Q: The target is hemerythrin from Rikenellaceae: MNKDLYIFIRWSDADYSVGIKTIDDQHKELIKYINQIYQSILDRNSKEVTPDVLANLEDYARFHFGYEEKIFNQIGYEFAEEHIAEHRAFSEKIEQFKEGIAKGHDVIFSITNYLRDWLRTHIQKEDRKYAPEFQKLGIK

The starting minibinder is: SELSLEELVERIARKLLRLARDEGVPGVDEEELKRKMRNGDFDSVMDVFKAIAKAYKERNPDEEFPDEFVDALTQFLKYIEMKKKEEEQ

Predicted structure:
């Protein structure tokens, strides 16, 4: 039986590129996980799917954050403390979602609402802010 | 400001009717959608979302959903969450 694969967030350079391929590729992976959560809503299997997708998203986000933070430390990025605080807030929120799921709470709205807003704010605002400094170092 | 349960019902039903018209999905009635949401028949409302999604995907296989579709789905998920909390009290 064919499964329809729906696109909730489509990558476009105009909407999402920060001008650094390595970072853009990492952001594409994060978008993939968010789309998987939305897909599970239409597939009516979000209770079964969401815990695994959240774990994968958390693992990949930790990798992405670690990549950024390593470079922030190397260059003394002026806004590193604020950016790292946003990374910590994301991790704490994901843990709250995981705890809610473990307690049997229906948190799918809270998850999707948070992730879509976070994606917009993180990619389109905070990560674009550091892009010129990373480009000066030749990070592609 | 936060929308009430009834304001969400009105907005979701209106958006779904508009989306169904845009995508050529027949048999969608705004008052019936409202009644289903108020009565907790979320499966029937989700069937309308799925019908719209399928019709859109057929015509636009490589495009993301319109913002209005995702907004409607988000509001519907919020409505479900709020309705369940109300029933727990």
């Amino acid at each position: 039986m064919n499964k329809d694969l729906y696109i909730f967030i489509r990558w476009s350079d105009a909407d999402y590129s920060v001008g650094i391929k390595t970072i853009d590729d990492q952001h594409k992976e994060l978008i993939k996980y968010i789309n998987q959560i939305y897909q599970s809503i239409l597939d009516r299997n979000s209770k079964e799917v969401t815990p695994d997708v959240l774990a994968n998203l958390e693992d990949y986000a930790r990798f992405h954050f670690g990549y950024e933070e390593k470079i922030f430390n190397q260059i003394g990025y002026e806004f590193a403390e604020e950016h790292i605080a946003e990374h910590r807030a994301f991790s704490e929120k994901i843990e709250q979602f995981k705890e809610g799921i473990a307690k049997g709470h229906d948190v799918i709205f809270s998850i999707t609402n948070y992730l879509r807003d976070w994606l917009r704010t993180h990619i389109q605002k905070e990560d674009r802010k550091y892009a010129p400094e990373f480009q000066k170092l030749g990070i592609k | 400001s936060e929308l009430s349960l009834e304001e969400l019902v009105e907005r979701i039903a209106r958006k779904l009717l508009r989306l169904a018209r845009d995508e050529g999905v027949p048999g969608v009635d705004e008052e019936e959608l409202k009644r289903k949401m108020r009565n907790g028949d979320f499966d029937s409302v989700m069937d309308v979302f799925k019908a719209i999604a399928k019709a859109y995907k057929e015509r636009n296989p490589d495009e993301e959903f319109p913002d209005e579709f995702v907004d409607a789905l988000t509001q519907f998920l919020k409505y479900i969450e709020m309705k369940k909390k109300e029933e727990e009290q």

All structures and binding effects here are computational predictions, with no experimental measurements behind them.

How does a binder mutant with A53M, D62E, L77I and K84L compare with the start?

A: It ranks far lower, and the binder shifts on the target. M53 meets target L42 instead of Y6, E62 loses the backbone hydrogen bond to target R10, and L84 gives up a salt bridge with target D106. I77 adds target Y38 and T112 to its contacts, but binder residues 57, 64 and 65 lose hydrogen bonds to the target's N-terminal loop. The starting design remains the reference.

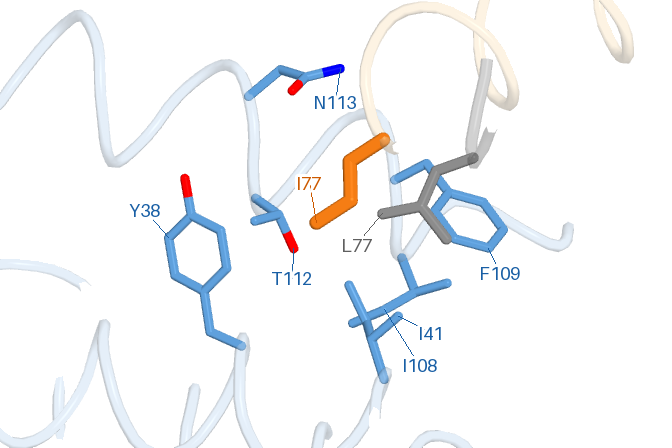
L77I is shown near target Y38, I41 and F109, with the old side chain gray, the new one orange and target residues blue. Each close-up shows one of several predicted models, with close polar atoms joined by dashes; the discussion ignores those that don't recur across predictions.

Q: What about K50V, K54R, E63Q and K78I?

A: This is a predicted loss. In helix 3, V50 removes a positive charge near target R44 and rests against L42, while R54 and Q63 make little or no contact. In helix 4, residue 78 trades target F109 for N113. Binder K57 also loses its hydrogen bond to target L5, so lost contacts may outweigh any relief of repulsion.

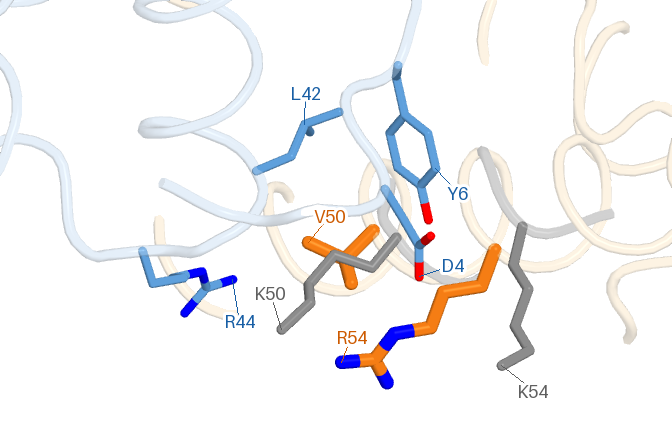
K50V and K54R appear with target D4, Y6, L42 and R44.

Q: How do K57P, L77Y, K78Y and E81H fare?

A: They are predicted to destabilize the complex greatly. Proline cannot replace the lysine's hydrogen bond to target L5. Y77 and H81 both hydrogen-bond to target D106, but they leave F109, which Y78 only grazes. Loosening helix 4 from that aromatic ring may cost more than the new polar contacts return.

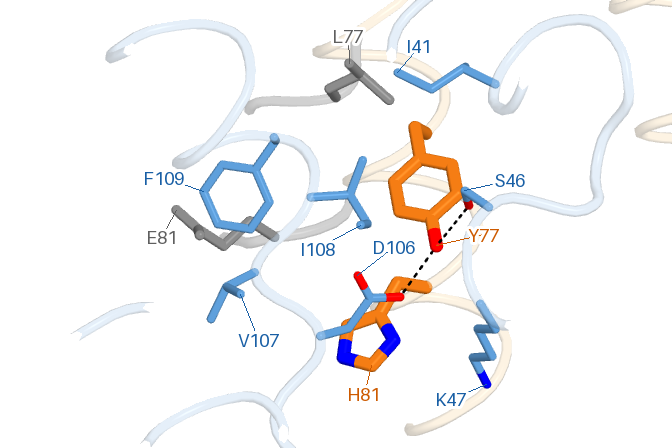
L77Y and E81H are drawn with target I41, S46, D106 and F109.

Q: What does E64W do alone?

A: It brings a large predicted loss. In the binder's loop, glutamate hydrogen-bonds to the backbone of target R10. Tryptophan spreads over target I7, I9, R10 and W11 but drops that bond, and binder K57 loses its bond to target L5. A polar anchor seems more valuable here than a broad ring.

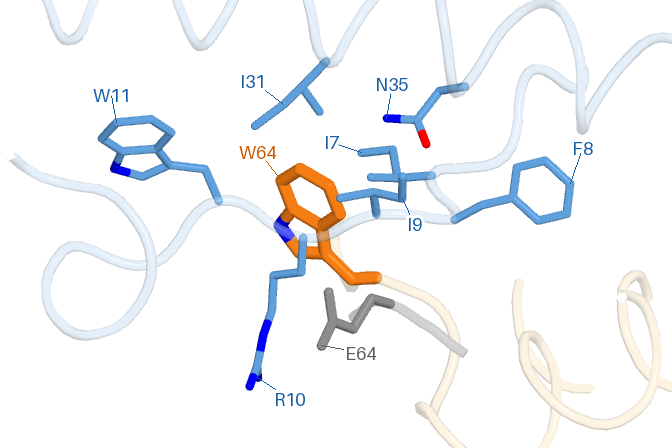
E64W is shown beside target I7, I9, R10 and W11.

Q: And A53P, E63S, E64F and K84P together?

A: The mutant ranks far lower, with no reliable placement on the target, so its contacts cannot be read. Prolines may disrupt helices 3 and 4, and phenylalanine lacks the hydrogen-bonding side chain of E64, but these causes cannot be separated.

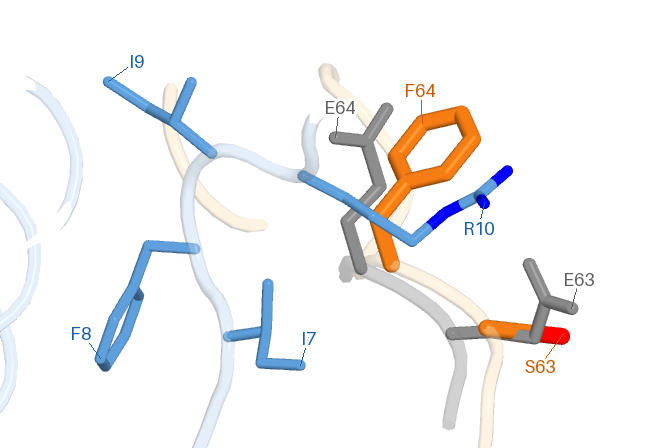
E64F and E63S appear with target I7, F8, I9 and R10.

Q: What happens with just E63Q?

A: The ranking is essentially unchanged. Either side chain only brushes target I7 and R10, so the charge at this loop position appears to matter little. The reference is still the starting design.

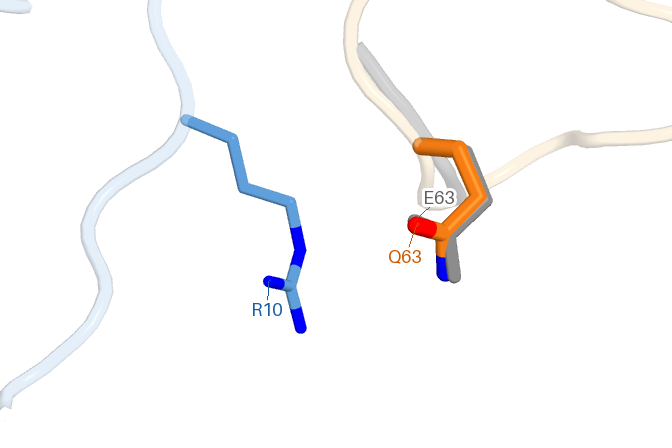
E63Q is drawn with target R10.

Q: What comes of T74L?

A: It is predicted to stabilize the complex, and it becomes the reference. Threonine in helix 4 lies against target F109, whereas leucine lightly touches Y38, F109, T112 and R116. Binder L73 gains target L42 and binder L77 gains target I108, although binder E81 loses its hydrogen bond to target S110. With such light direct contact, the benefit may come from a more hydrophobic, helix-friendly residue settling its neighbors.

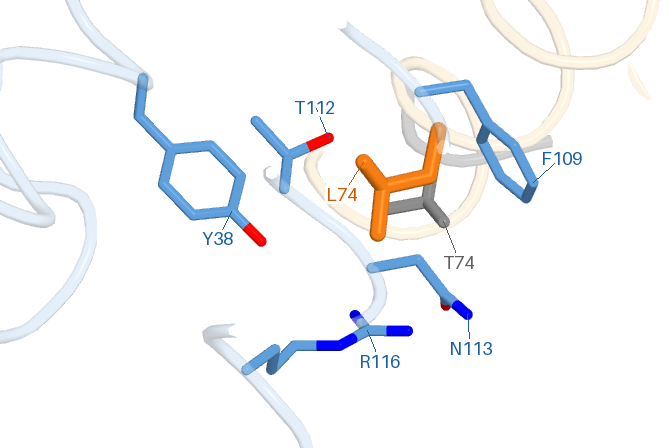
T74L is shown among target Y38, F109, T112, N113 and R116.

Q: How does that reference respond to M46L, E64Q, F65L and K78E?

A: The mutant ranks higher, and all four mutations carry forward. Q64 keeps the hydrogen bond to target R10 and adds contact with F8. L65 gives up target L42 but retains Y6, F8 and the backbone pairing with I7. L46 stays against target R44 and E78 against F109, while binder L74 closes on target Y38 and T112. Preserving the loop's anchors may help, though no single mutation can take the credit.

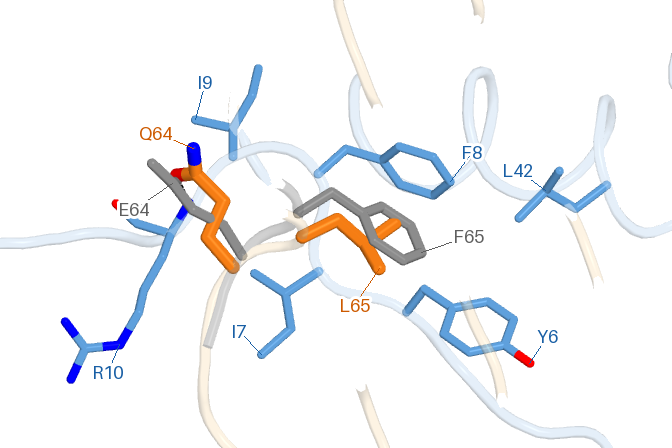
E64Q and F65L appear with target Y6, I7, F8, R10 and L42.

Q: What does V70I change?

A: There is no clear predicted gain or loss, so it is not kept. Valine in helix 4 skims target F8 and Y38, while the longer isoleucine sits against F8 and R116. Binder Q64 loses some contact with target R10, which may offset that.

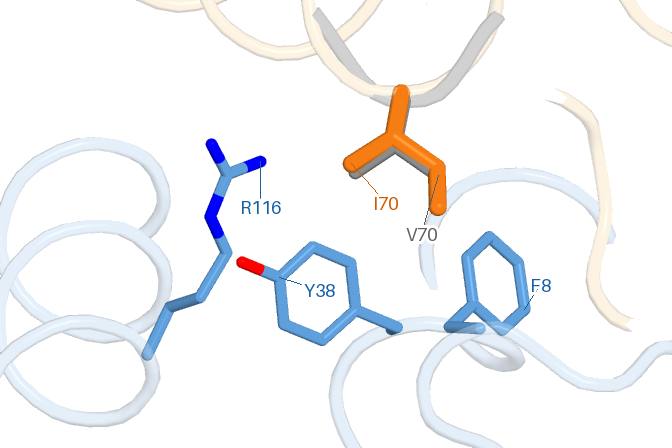
V70I is drawn with target F8, Y38 and R116.

Q: And V70I combined with I12T, D67E and Q75A?

A: This is a predicted gain, and the mutant is the new reference. I70 again meets target F8 and R116, and E67 forms a salt bridge with R116 that the shorter aspartate did not. Binder L74 adds target F109 and N113. Positions 12 and 75 have no lasting target contact before or after, so any effect is probably indirect. V70I was neutral alone, and the source of the gain is unresolved.

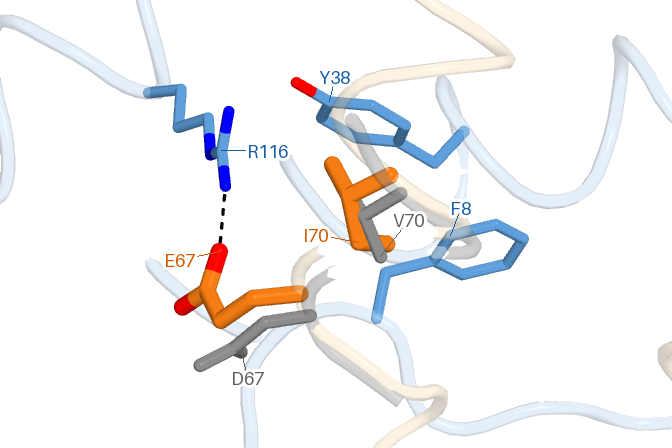
V70I and D67E are shown with target F8, Y38 and R116.

Q: Where do F49L, E63F, Q64Y and L73F land?

A: They rank far below the reference. Y64 loses the hydrogen bond to target R10 and contact with F8 and I9, and binder D62 loses its own bond to R10. F73 extends from target I41 to F8, Y38 and L42, while L49 and F63 make little or no contact. The loop's lost bonds are a plausible cause, as with E64W.

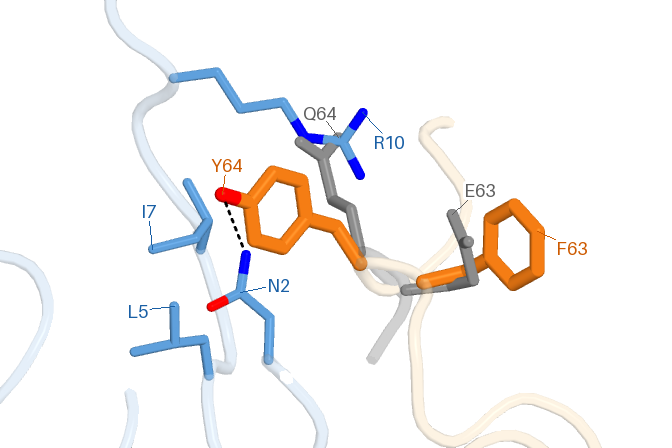
Q64Y and E63F appear with target L5, I7 and R10, with the old binder overlaid on the new pose.

Q: What about D43E, L77F, E78I and E81N?

A: The predicted loss is large. E43 loses the backbone hydrogen bond to target R44, and binder D47 loses its salt bridge there. F77 leaves target F109 for L42 and R44. I78 holds target F109 and adds I41, but the shorter N81 loses both F109 and the hydrogen bonds to S110. Weaker anchoring of both helices may explain the result.

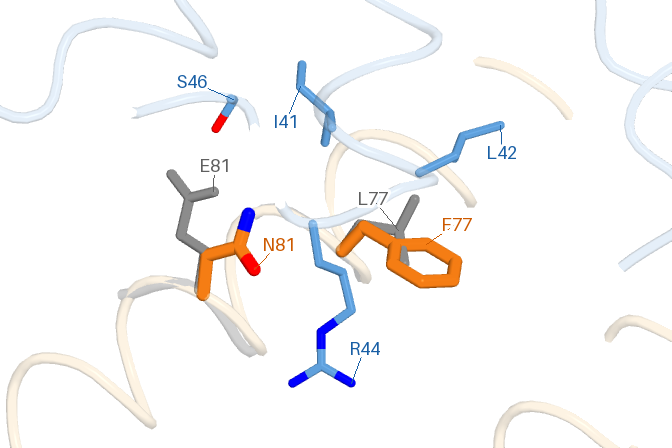
L77F and E81N are drawn with target I41, L42, R44 and S46, with the old binder overlaid on the new pose.

Q: How does E67N compare?

A: It ranks about level with the reference and is not adopted. Neutral asparagine only grazes target R116, so the glutamate's salt bridge appears dispensable, perhaps because binder D71 also pairs with that arginine.

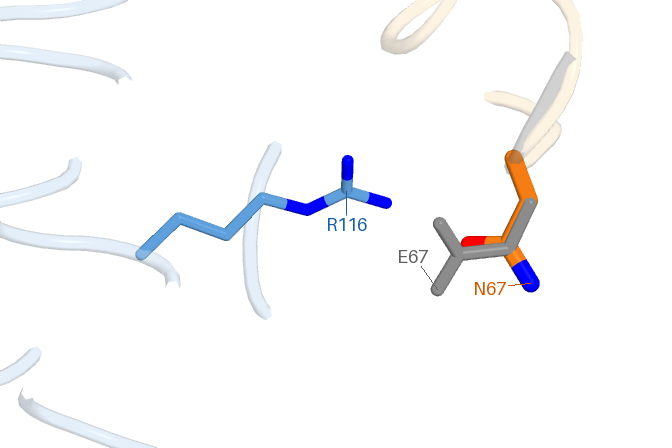
E67N is shown beside target R116.

Q: And E67D?

A: Predicted stability hardly changes, and E67 stays. Aspartate now keeps the salt bridge to target R116, though binder L73 loses target I41 and binder L74 loses target R116. Position 67 seems tolerant of both shortening and loss of charge.

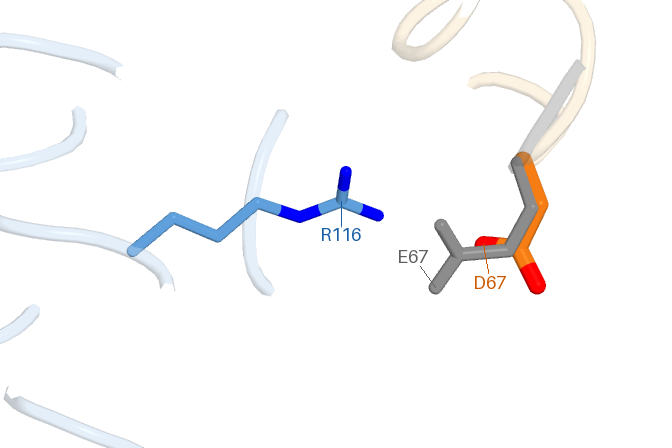
E67D appears with target R116.

Q: What follows from D43W, A53I, K57L and D62Y?

A: They are predicted to destabilize the complex severely, and the binder changes position. W43 keeps the backbone bond to target R44 and reaches I41 and F109, while I53 stays on target Y6. L57 loses target L5 and Y6, and Y62 trades the bond to target R10 for contact with M1. The added bulk may favor a placement that sacrifices these loop anchors.

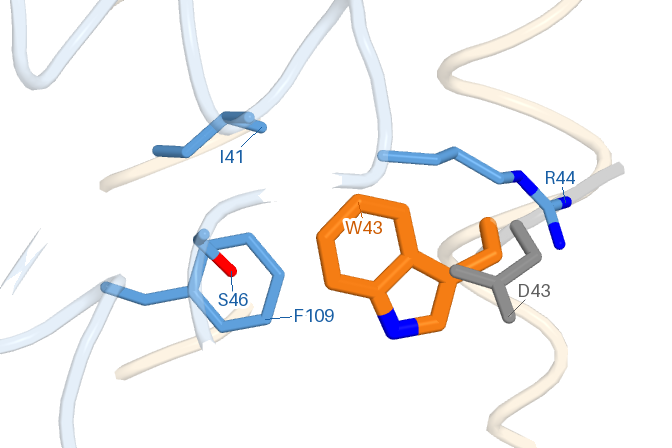
D43W is drawn with target I41, R44 and F109, with the old binder overlaid on the new pose.

Q: How about D47V, L65F, F69H and I70S?

A: This mutant ranks much lower. V47 cannot form the salt bridge to target R44, H69 leaves target L42, and small, polar S70 scarcely reaches target F8 and R116. F65 loses target Y6, F8 and the backbone pairing with I7. Phenylalanine made those contacts in the starting design, so its altered surroundings are probably responsible.

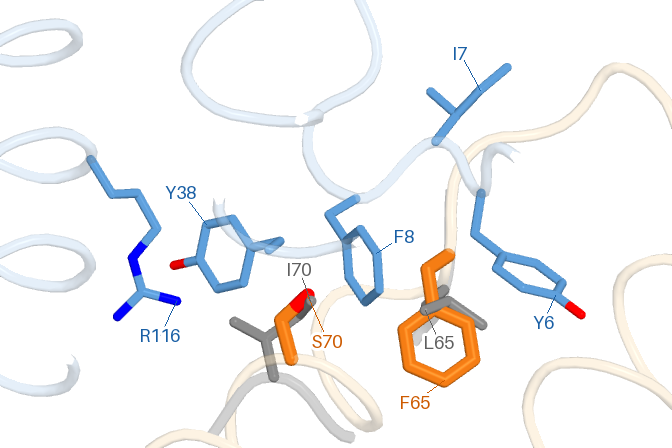
L65F and I70S are shown with target Y6, I7, F8 and R116.

Q: Which design is best overall?

A: It is the reference carrying I12T, M46L, E64Q, F65L, D67E, V70I, T74L, Q75A and K78E. It ranks far above the start, with a confidently predicted interface.

Its sequence is: SELSLEELVERTARKLLRLARDEGVPGVDEEELKRKMRNGDFDSVLDVFKAIAKAYKERNPDEQLPEEFIDALLAFLEYIEMKKKEEEQ

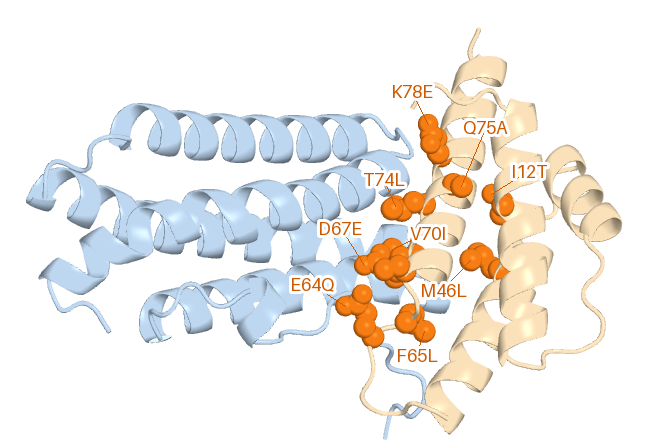
The whole final complex shows the target in pale blue, the binder in pale orange and side chains that differ from the start as orange spheres.

Q: What does this target want from a binder?

A: The predictions favor hydrogen bonds along the target's N-terminal loop, from binder K57 to target L5, binder 65 to target I7, and binder 62 and 64 to target R10. Position 64 suits glutamine or glutamate, and 65 a hydrophobic side chain against target Y6 and F8.

They also favor a hydrophobic face on helix 4, with F69, I70, L73, L74 and L77 covering target F8, Y38, I41, L42 and F109. Leucine at 74 is the only substitution with a predicted gain on its own. Around that face, the best design pairs binder D43 and D47 with target R44, binder D71 with target R116, binder E81 with target S110 and binder K84 with target D106. Positions 63 and 67 tolerate the conservative changes tried.

The predictions argue most directly against an aromatic ring at 64. Helix prolines, larger residues at 53 and replacements for K57, L77 or E81 also look risky, although they appear only alongside other mutations. New contacts seem a poor trade when they cost the loop's hydrogen bonds or the hold on target F109.